# Redesigning an antibody against a Jiangella DUF397 protein

The starting design is an antibody Fv that sits across loop, strand and helix surfaces of its target, a DUF397 domain-containing protein from Jiangella. Every structure and effect on binding described here comes from computation, not experiment.

Target: MDNAEQPVVTPEHIRELWDAGLTGSSHQGQPALCLTADSRVVVSDRVKSGTLVITAAELRNFTRGRFTAQDARQVAWALTEELRHGAAVG

Starting design: VH: QVQLQQPGAELVQPGTSVRLSCKASGYTYVSNIMHWVKQRPGQGLEWIGEILRALDGANYNEKFKTKATLTVDKSSSTAYMQLSSLTSEDSAVYYCTRIDQTDDLKSYWGQGTLVTVSA VL: DIQMTQSPASLSASVGETVTITCRASGNIYGYLAWYQQKQGKSPQLLVYNANNLADGVPSRFSGSESGTQYSLKINSLQPEDFGSYYCQHYFTSPLTFGSGTKLELK

This is the structural model for those sequences.
């Protein structure tokens, strides 16, 4: 059994998402972390139902508008665990 | 289809606590937020708070920060709100609701639980 | 915290009239605003999201608009089923506050 395709959210993904979400409006789309059909995690500026992991707005709200390297590591770990668990349940 | 199931009513005594449940079913995405809303009879909607399952974190309206505690049981897809130190001011309908913030926003509401606080 | 000031609190109108309800945000919410309709005894139902997008199944006589921090819901040619309560809510940043509501009543 080969696990090379397991989804991984990295701290760099989270930092990229944070930076992308510093500005924007509902009419320009919302930056989000998305899971592609081949199980890769990407930052996108269009959000589609069924591919969404977390939006920039969600990240900002639950980090209370501040963002540290520790936040990036913790969020990346939690989302990786949810993706691996959610994929098996879903 | 996302569905949110709430019990219809709770009759409780002043000074006690009650835990309201909201069981989610249907399609969800990874980062699931559950919101809770209060509505007293004949009154408007008040946002109580939100909980994000993926990050195990909650944000509260300051008005409700000492009244309400939000939790989630991931294994049963059930969100909970505990209301403490109940008074007549807590008699209301309490909704759980989900807002999926995609490009085409989706909004789902439970049917509400009527909490009646009476001696 | 961003507060939503909704007006009017109540509004009497006849079938066939056009009405407008407004909400003003106390800070910039960047178009992250929804309008809900609530009929007596029912859960709220989404009408408009992202300031000016109609939710699925909502009649085209409803429209939303945005100017700065002011948001409006317009209902053209009122129908009997449009009477009820209306709420705005922002979802830009927590807390996701509601406007105080507008009760739309048959004159």
């Amino acid at each position: 059994m080969d696990n090379a395709e397991q989804p991984v959210v990295t701290p760099e993904h989270i930092r990229e998402l944070w930076d992308a979400g510093l500005t924007g409006s509902s009419h320009q789309g919302q930056p989000a972390l998305c899971l592609t059909a081949d199980s890769r995690v990407v930052v996108s500026d269009r959000v589609k139902s069924g591919t969404l992991v977390i939006t920039a707005a969600e990240l900002r709200n639950f980090t209370r508008g501040r963002f540290t390297a520790q936040d990036a590591r913790q969020v990346a770990w939690a989302l990786t665990e949810e993706l691996r668990h959610g994929a098996a349940v879903g | 289809q996302v569905q949110l199931q709430q019990p219809g009513a709770e009759l409780v005594q002043p000074g006690t606590s009650v835990r309201l449940s909201c069981k989610a079913s249907g399609y969800t995405y990874v980062s699931n937020i559950m919101h809770w809303v209060k509505q007293r009879p004949g009154q408007g909607l008040e946002w109580i708070g939100e909980i994000l399952r993926a990050l195990d974190g909650a944000n509260y309206n300051e008005k409700f920060k000492t009244k309400a505690t939000l939790t989630v049981d991931k294994s049963s897809s059930t969100a909970y709100m505990q209301l403490s130190s109940l008074t007549s001011e807590d008699s209301a309908v309490y909704y759980c609701t989900r807002i999926d913030q995609t490009d085409d926003l989706k909004s789902y509401w439970g049917q509400g639980t009527l909490v009646t606080v009476s001696a | 915290d961003i507060q939503m000031t909704q007006s009017p609190a109540s509004l009497s109108a006849s079938v066939g009239e056009t009405v407008t309800i407004t909400c003003r945000a106390s800070g910039n919410i960047y178009g992250y605003l929804a309008w809900y309709q609530q009929k007596q005894g029912k859960s709220p139902q989404l009408l408009v999201y992202n300031a000016n997008n109609l939710a699925d199944g909502v009649p085209s006589r409803f429209s939303g608009s945005e100017s700065g921090t002011q948001y409006s819901l317009k209902i053209n040619s009122l129908q009997p089923e449009d009477f009820g309560s209306y709420y705005c809510q922002h979802y830009f940043t927590s807390p996701l506050t509601f406007g105080s509501g507008t009760k739309l009543e048959l004159k």

Antibody residues are marked HC (heavy chain) or LC (light chain) and numbered sequentially along each chain. Unmarked residues belong to the target.

HC S31 pairs its backbone with the target strand at V53. Nearby, HC I33, HC L52 and HC L55 rest against helices carrying E58, F62, V75 and A78, and HC R53 forms a salt bridge with E82. The third HC loop reaches R46 and V47, while the LC holds the loop from S25 to H27. Each trial is compared with the reference, the best design so far.

Trial 1. LC N50Q lengthens an asparagine that rests against S26. Of the two designs, the reference is the better predicted binder. The variant cannot be placed on the target with confidence, so its contacts offer no explanation.

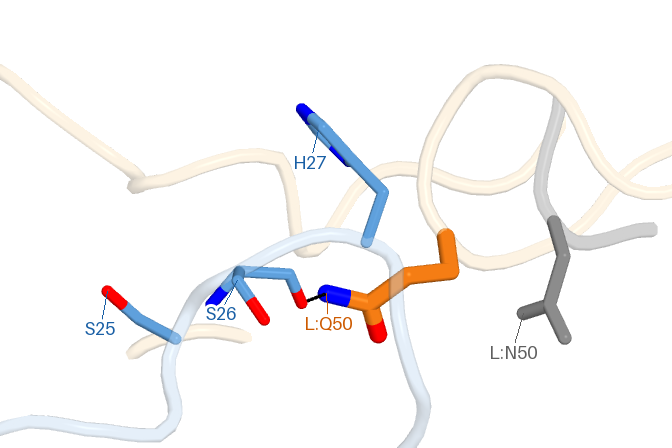
LC N50Q beside S25, S26 and H27, with the old side chain gray, the new one orange and target residues blue. The close-ups each come from a single predicted structure, whose polar contacts are dashed; the text follows the consensus of the predictions, so the two can differ.

Trial 2. LC G31L adds a branched side chain to a glycine whose backbone hydrogen-bonds to S26. Predicted binding is essentially unaffected, and the reference stays. Leucine touches S26 and H27, but that hydrogen bond goes, as does the backbone pairing of LC Y30 with S26. Gains and losses may cancel.

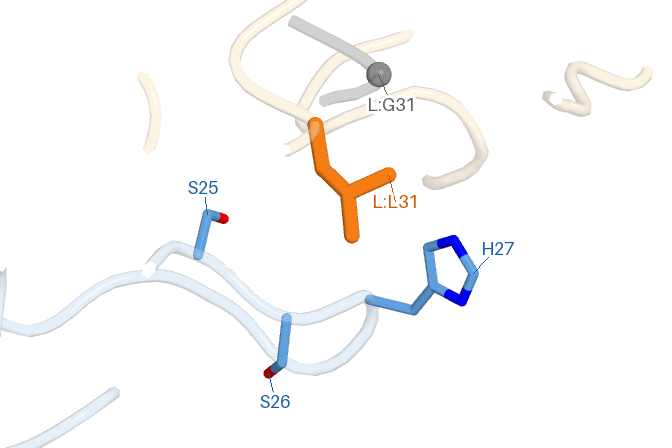
LC G31L with S25, S26 and H27.

Trial 3. LC G31Q puts a polar side chain on the same glycine beside S26. The modelled interface becomes neither stronger nor weaker, so glycine remains. Glutamine keeps the backbone bond to S26 and adds a hydrogen bond to H27, but LC Y30 again loses its hold on the loop, suggesting another even trade.

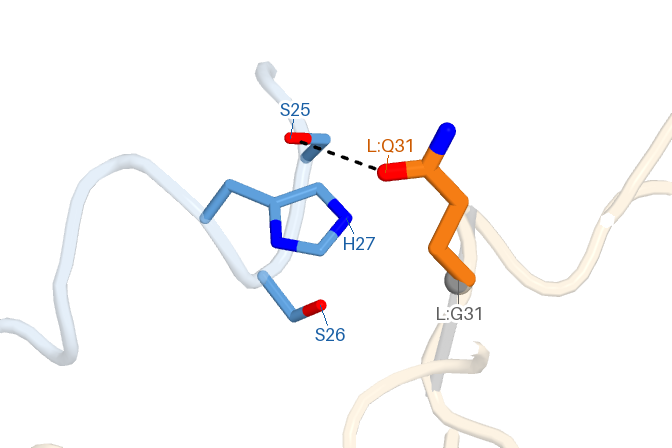
LC G31Q near S25, S26 and H27, with the old binder laid onto the new pose.

Trial 4. LC Y32A removes a ring that lies against S25 and S26. The variant is predicted to rank below the reference as a binder. No reliable pose emerges, but the broad tyrosine may help seat the LC on this loop in a way that a methyl group cannot.

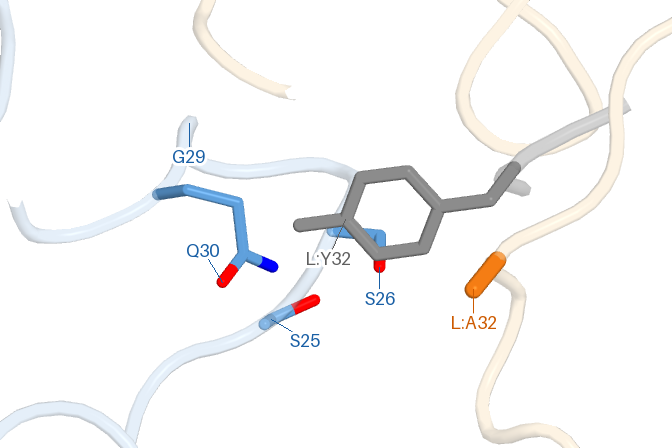
LC Y32A with S25, S26, G29 and Q30.

Trial 5. HC D103Y replaces an aspartate that forms a salt bridge with R46 and hydrogen-bonds to the V47 backbone. The computed effect on binding is neutral, and the replacement is not kept. Tyrosine gives up those bonds and leans on K48. Either this packing compensates, or the original bonds contribute little.

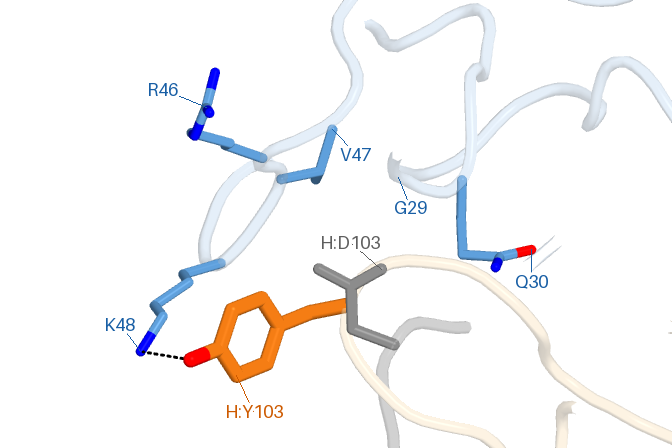
HC D103Y with R46, V47 and K48.

Trial 6. HC I33F and LC F92Y come together. The isoleucine touches E58, while the LC phenylalanine only grazes R60 and N61. The variant is the better predicted binder and becomes the reference. HC F33 spans I54, E58 and F62, and LC Y92 lies against R60, bonding to it through its own backbone. A larger ring plausibly suits the nonpolar I54 and F62, though the gain cannot be assigned to either replacement alone.

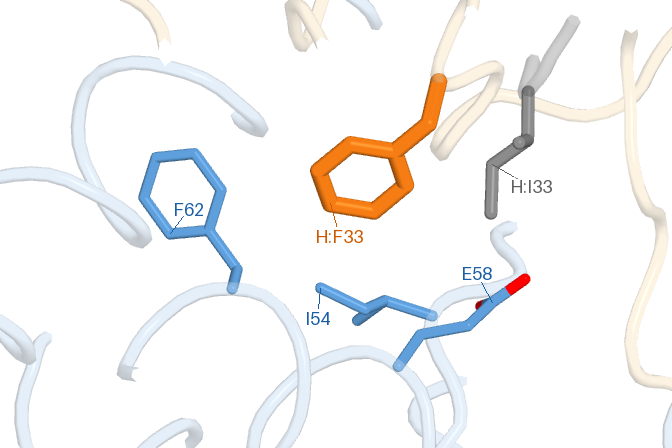
HC I33F with I54, E58 and F62.

Trial 7. HC Y27E puts an acid in place of a tyrosine that has no steady target contact. Predicted binding is diminished, so tyrosine stays. Glutamate finds no steady partner either, while HC Q101 loses touch with E58 and LC Y32 with A57. The cost may be indirect, perhaps through the shape of the first HC loop.

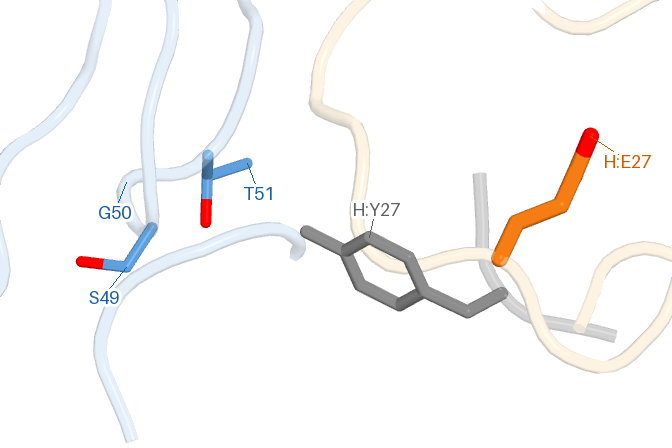
HC Y27E with S49, G50 and T51.

Trial 8. LC N50R swaps the asparagine against S26 for a long, positive side chain. The modelled interface becomes weaker, and the reference stands. Arginine bonds to the S26 backbone and touches H27, but HC F33 leaves F62 and HC S31 loses a hydrogen bond to V53. Since glutamine also fares worse, this position seems to prefer a compact residue.

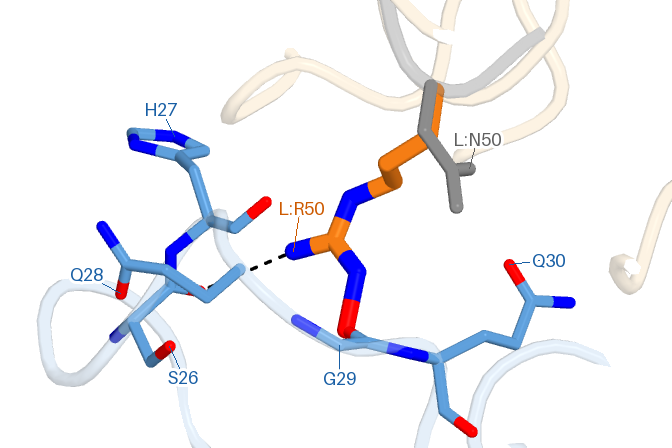
LC N50R near the loop from S26 to Q30, with the old binder laid onto the new pose.

Trial 9. LC Y92T shrinks the tyrosine that rests on R60 and bonds to it. The variant falls below the reference in predicted binding. Threonine only brushes R60 and N61, the pose shifts, and HC hydrogen bonds to E58 and V53 are lost. The ring probably helps set the orientation of the whole antibody.

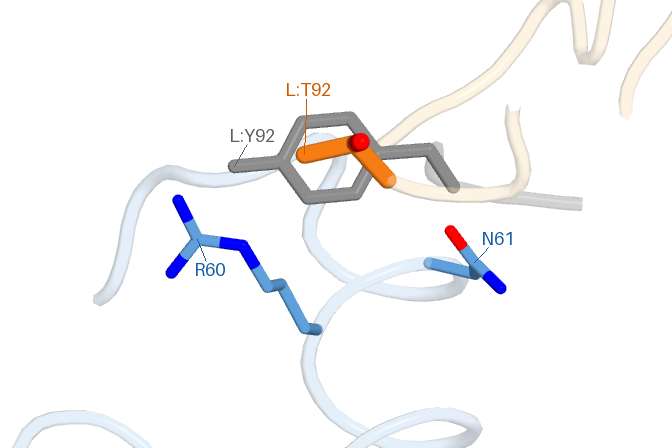
LC Y92T with R60 and N61.

Trial 10. HC F33L and LC Y30S remove two rings, the first touching I54, E58 and F62, the second touching S25. The computed effect on binding is unfavorable, and both are dropped. LC S30 preserves the backbone pairing with S26, but HC L33 reaches only E58, like the original isoleucine. Reduced nonpolar coverage is a plausible cause, although either replacement could be responsible.

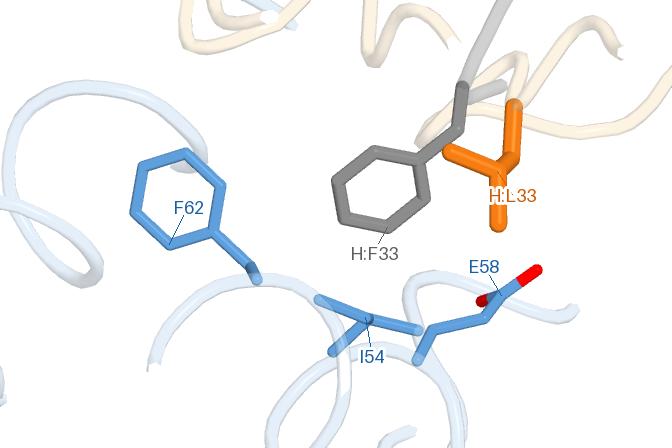
HC F33L with I54, E58 and F62.

Trial 11. LC Y32D is paired with LC L96S. In the current reference, the tyrosine contacts S25, S26, A57 and R60, while the leucine just skims N61. The reference is by far the better predicted binder. The variant has no dependable pose to inspect. Losing the tyrosine is a likely contributor, given trial 4, but the two effects are not separated.

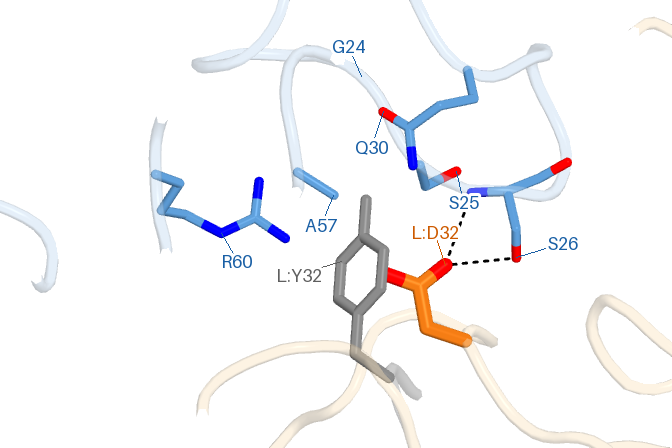
LC Y32D with S25, S26, A57 and R60.

Trial 12. HC D103M and LC Y92R replace an aspartate now only in slight contact with R46 and V47, and the tyrosine against R60. Predicted binding declines, and neither is kept. Methionine makes no steady contact. Arginine retains the backbone bond and packing with R60 but brings its own positive charge close by, so repulsion may account for part of the pair's cost.

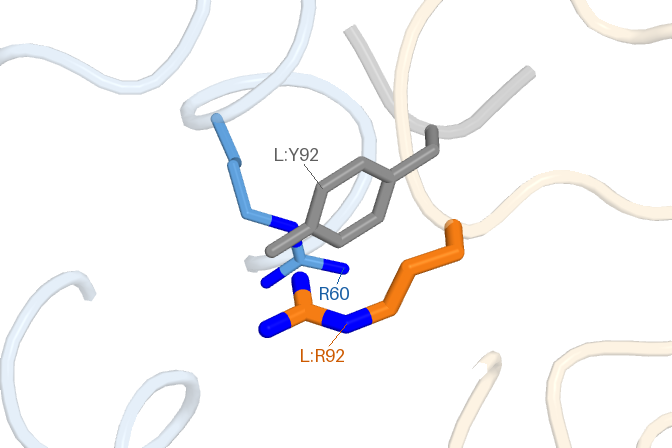
LC Y92R with R60.

Trial 13. HC G57K adds a long side chain where glycine has no steady target contact. The modelled interface becomes stronger, making this the new reference. Lysine lies against F62, HC L52 regains its contact with that ring, and the salt bridge from HC K74 to E82 returns. The new lysine forms no salt bridge with the target, so its hydrocarbon stem may matter more than its charge.

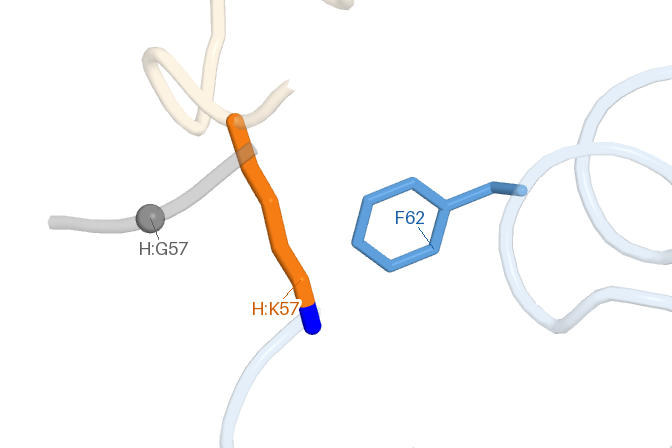
HC G57K with F62.

Trial 14. HC L52F enlarges the leucine that touches F62. The variant is predicted to rank above the reference as a binder and takes its place. Phenylalanine keeps F62 and also reaches I54, V75 and L79, while HC N32 gains a hydrogen bond to E82. The ring appears to fill a nonpolar hollow between the strand and helices more completely.

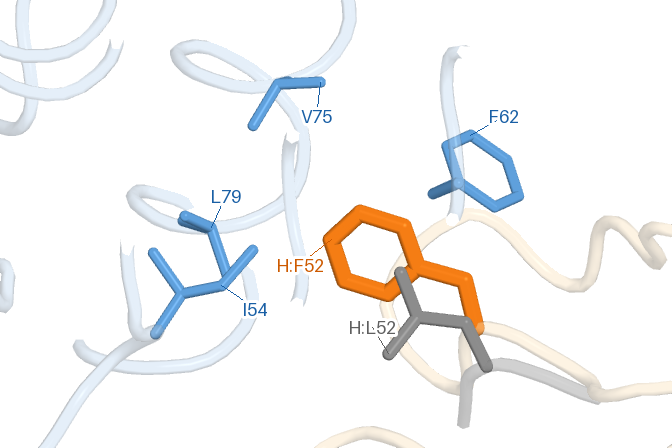
HC L52F with I54, F62, V75 and L79.

Trial 15. HC N32R and LC Y32M replace the asparagine bonded to E82 and the tyrosine against S25 and S26. The computed effect on binding is strongly unfavorable, and the reference stays. Arginine forms a salt bridge with E82 and contacts V53, E58 and L79, whereas methionine scarcely reaches the target. The missing ring may outweigh those additions, or the bulky arginine may itself be costly.

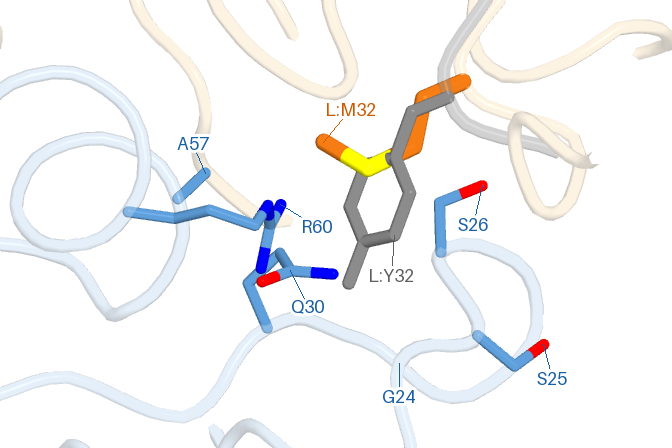
LC Y32M with S25, S26, Q30, A57 and R60.

The best design overall comes from trial 14 and carries HC I33F, HC L52F, HC G57K and LC F92Y. Its predicted binding is far better than that of the starting design, with moderate confidence in the modelled interface.

Final design: VH: QVQLQQPGAELVQPGTSVRLSCKASGYTYVSNFMHWVKQRPGQGLEWIGEIFRALDKANYNEKFKTKATLTVDKSSSTAYMQLSSLTSEDSAVYYCTRIDQTDDLKSYWGQGTLVTVSA VL: DIQMTQSPASLSASVGETVTITCRASGNIYGYLAWYQQKQGKSPQLLVYNANNLADGVPSRFSGSESGTQYSLKINSLQPEDFGSYYCQHYYTSPLTFGSGTKLELK

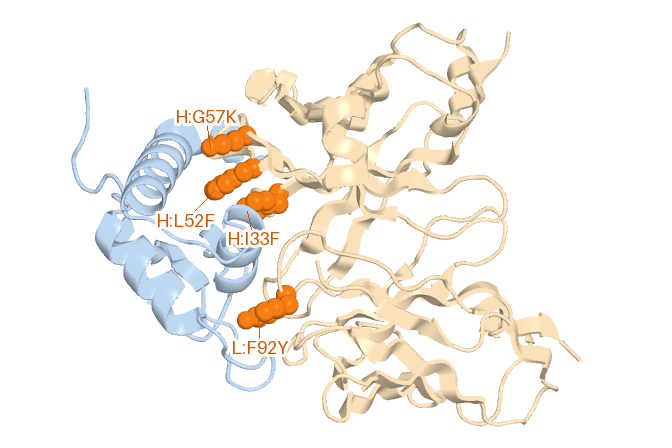
The final complex, with the target pale blue, the binder pale orange and side chains that differ from the start as orange spheres.

The predictions favor a binder that covers the target's nonpolar patch of I54, F62, V75 and L79. That means phenylalanine at HC 52, probably another at HC 33, and lysine at HC 57 lying along F62. Polar contacts border the patch, with HC N32 and HC R53 engaging E82. On the LC, they favor tyrosine at position 32 against S25 and S26, a compact asparagine at 50, and an aromatic ring at 92 beside R60.

They argue against removing the LC Y32 ring, lengthening LC N50, making HC Y27 acidic, or putting a small residue, and possibly a positive one, at LC 92. LC 31 and HC 103 tolerate the single replacements tried without benefit. New contacts alone are a poor guide to predicted binding, because a replacement can add some locally while loosening others across the interface.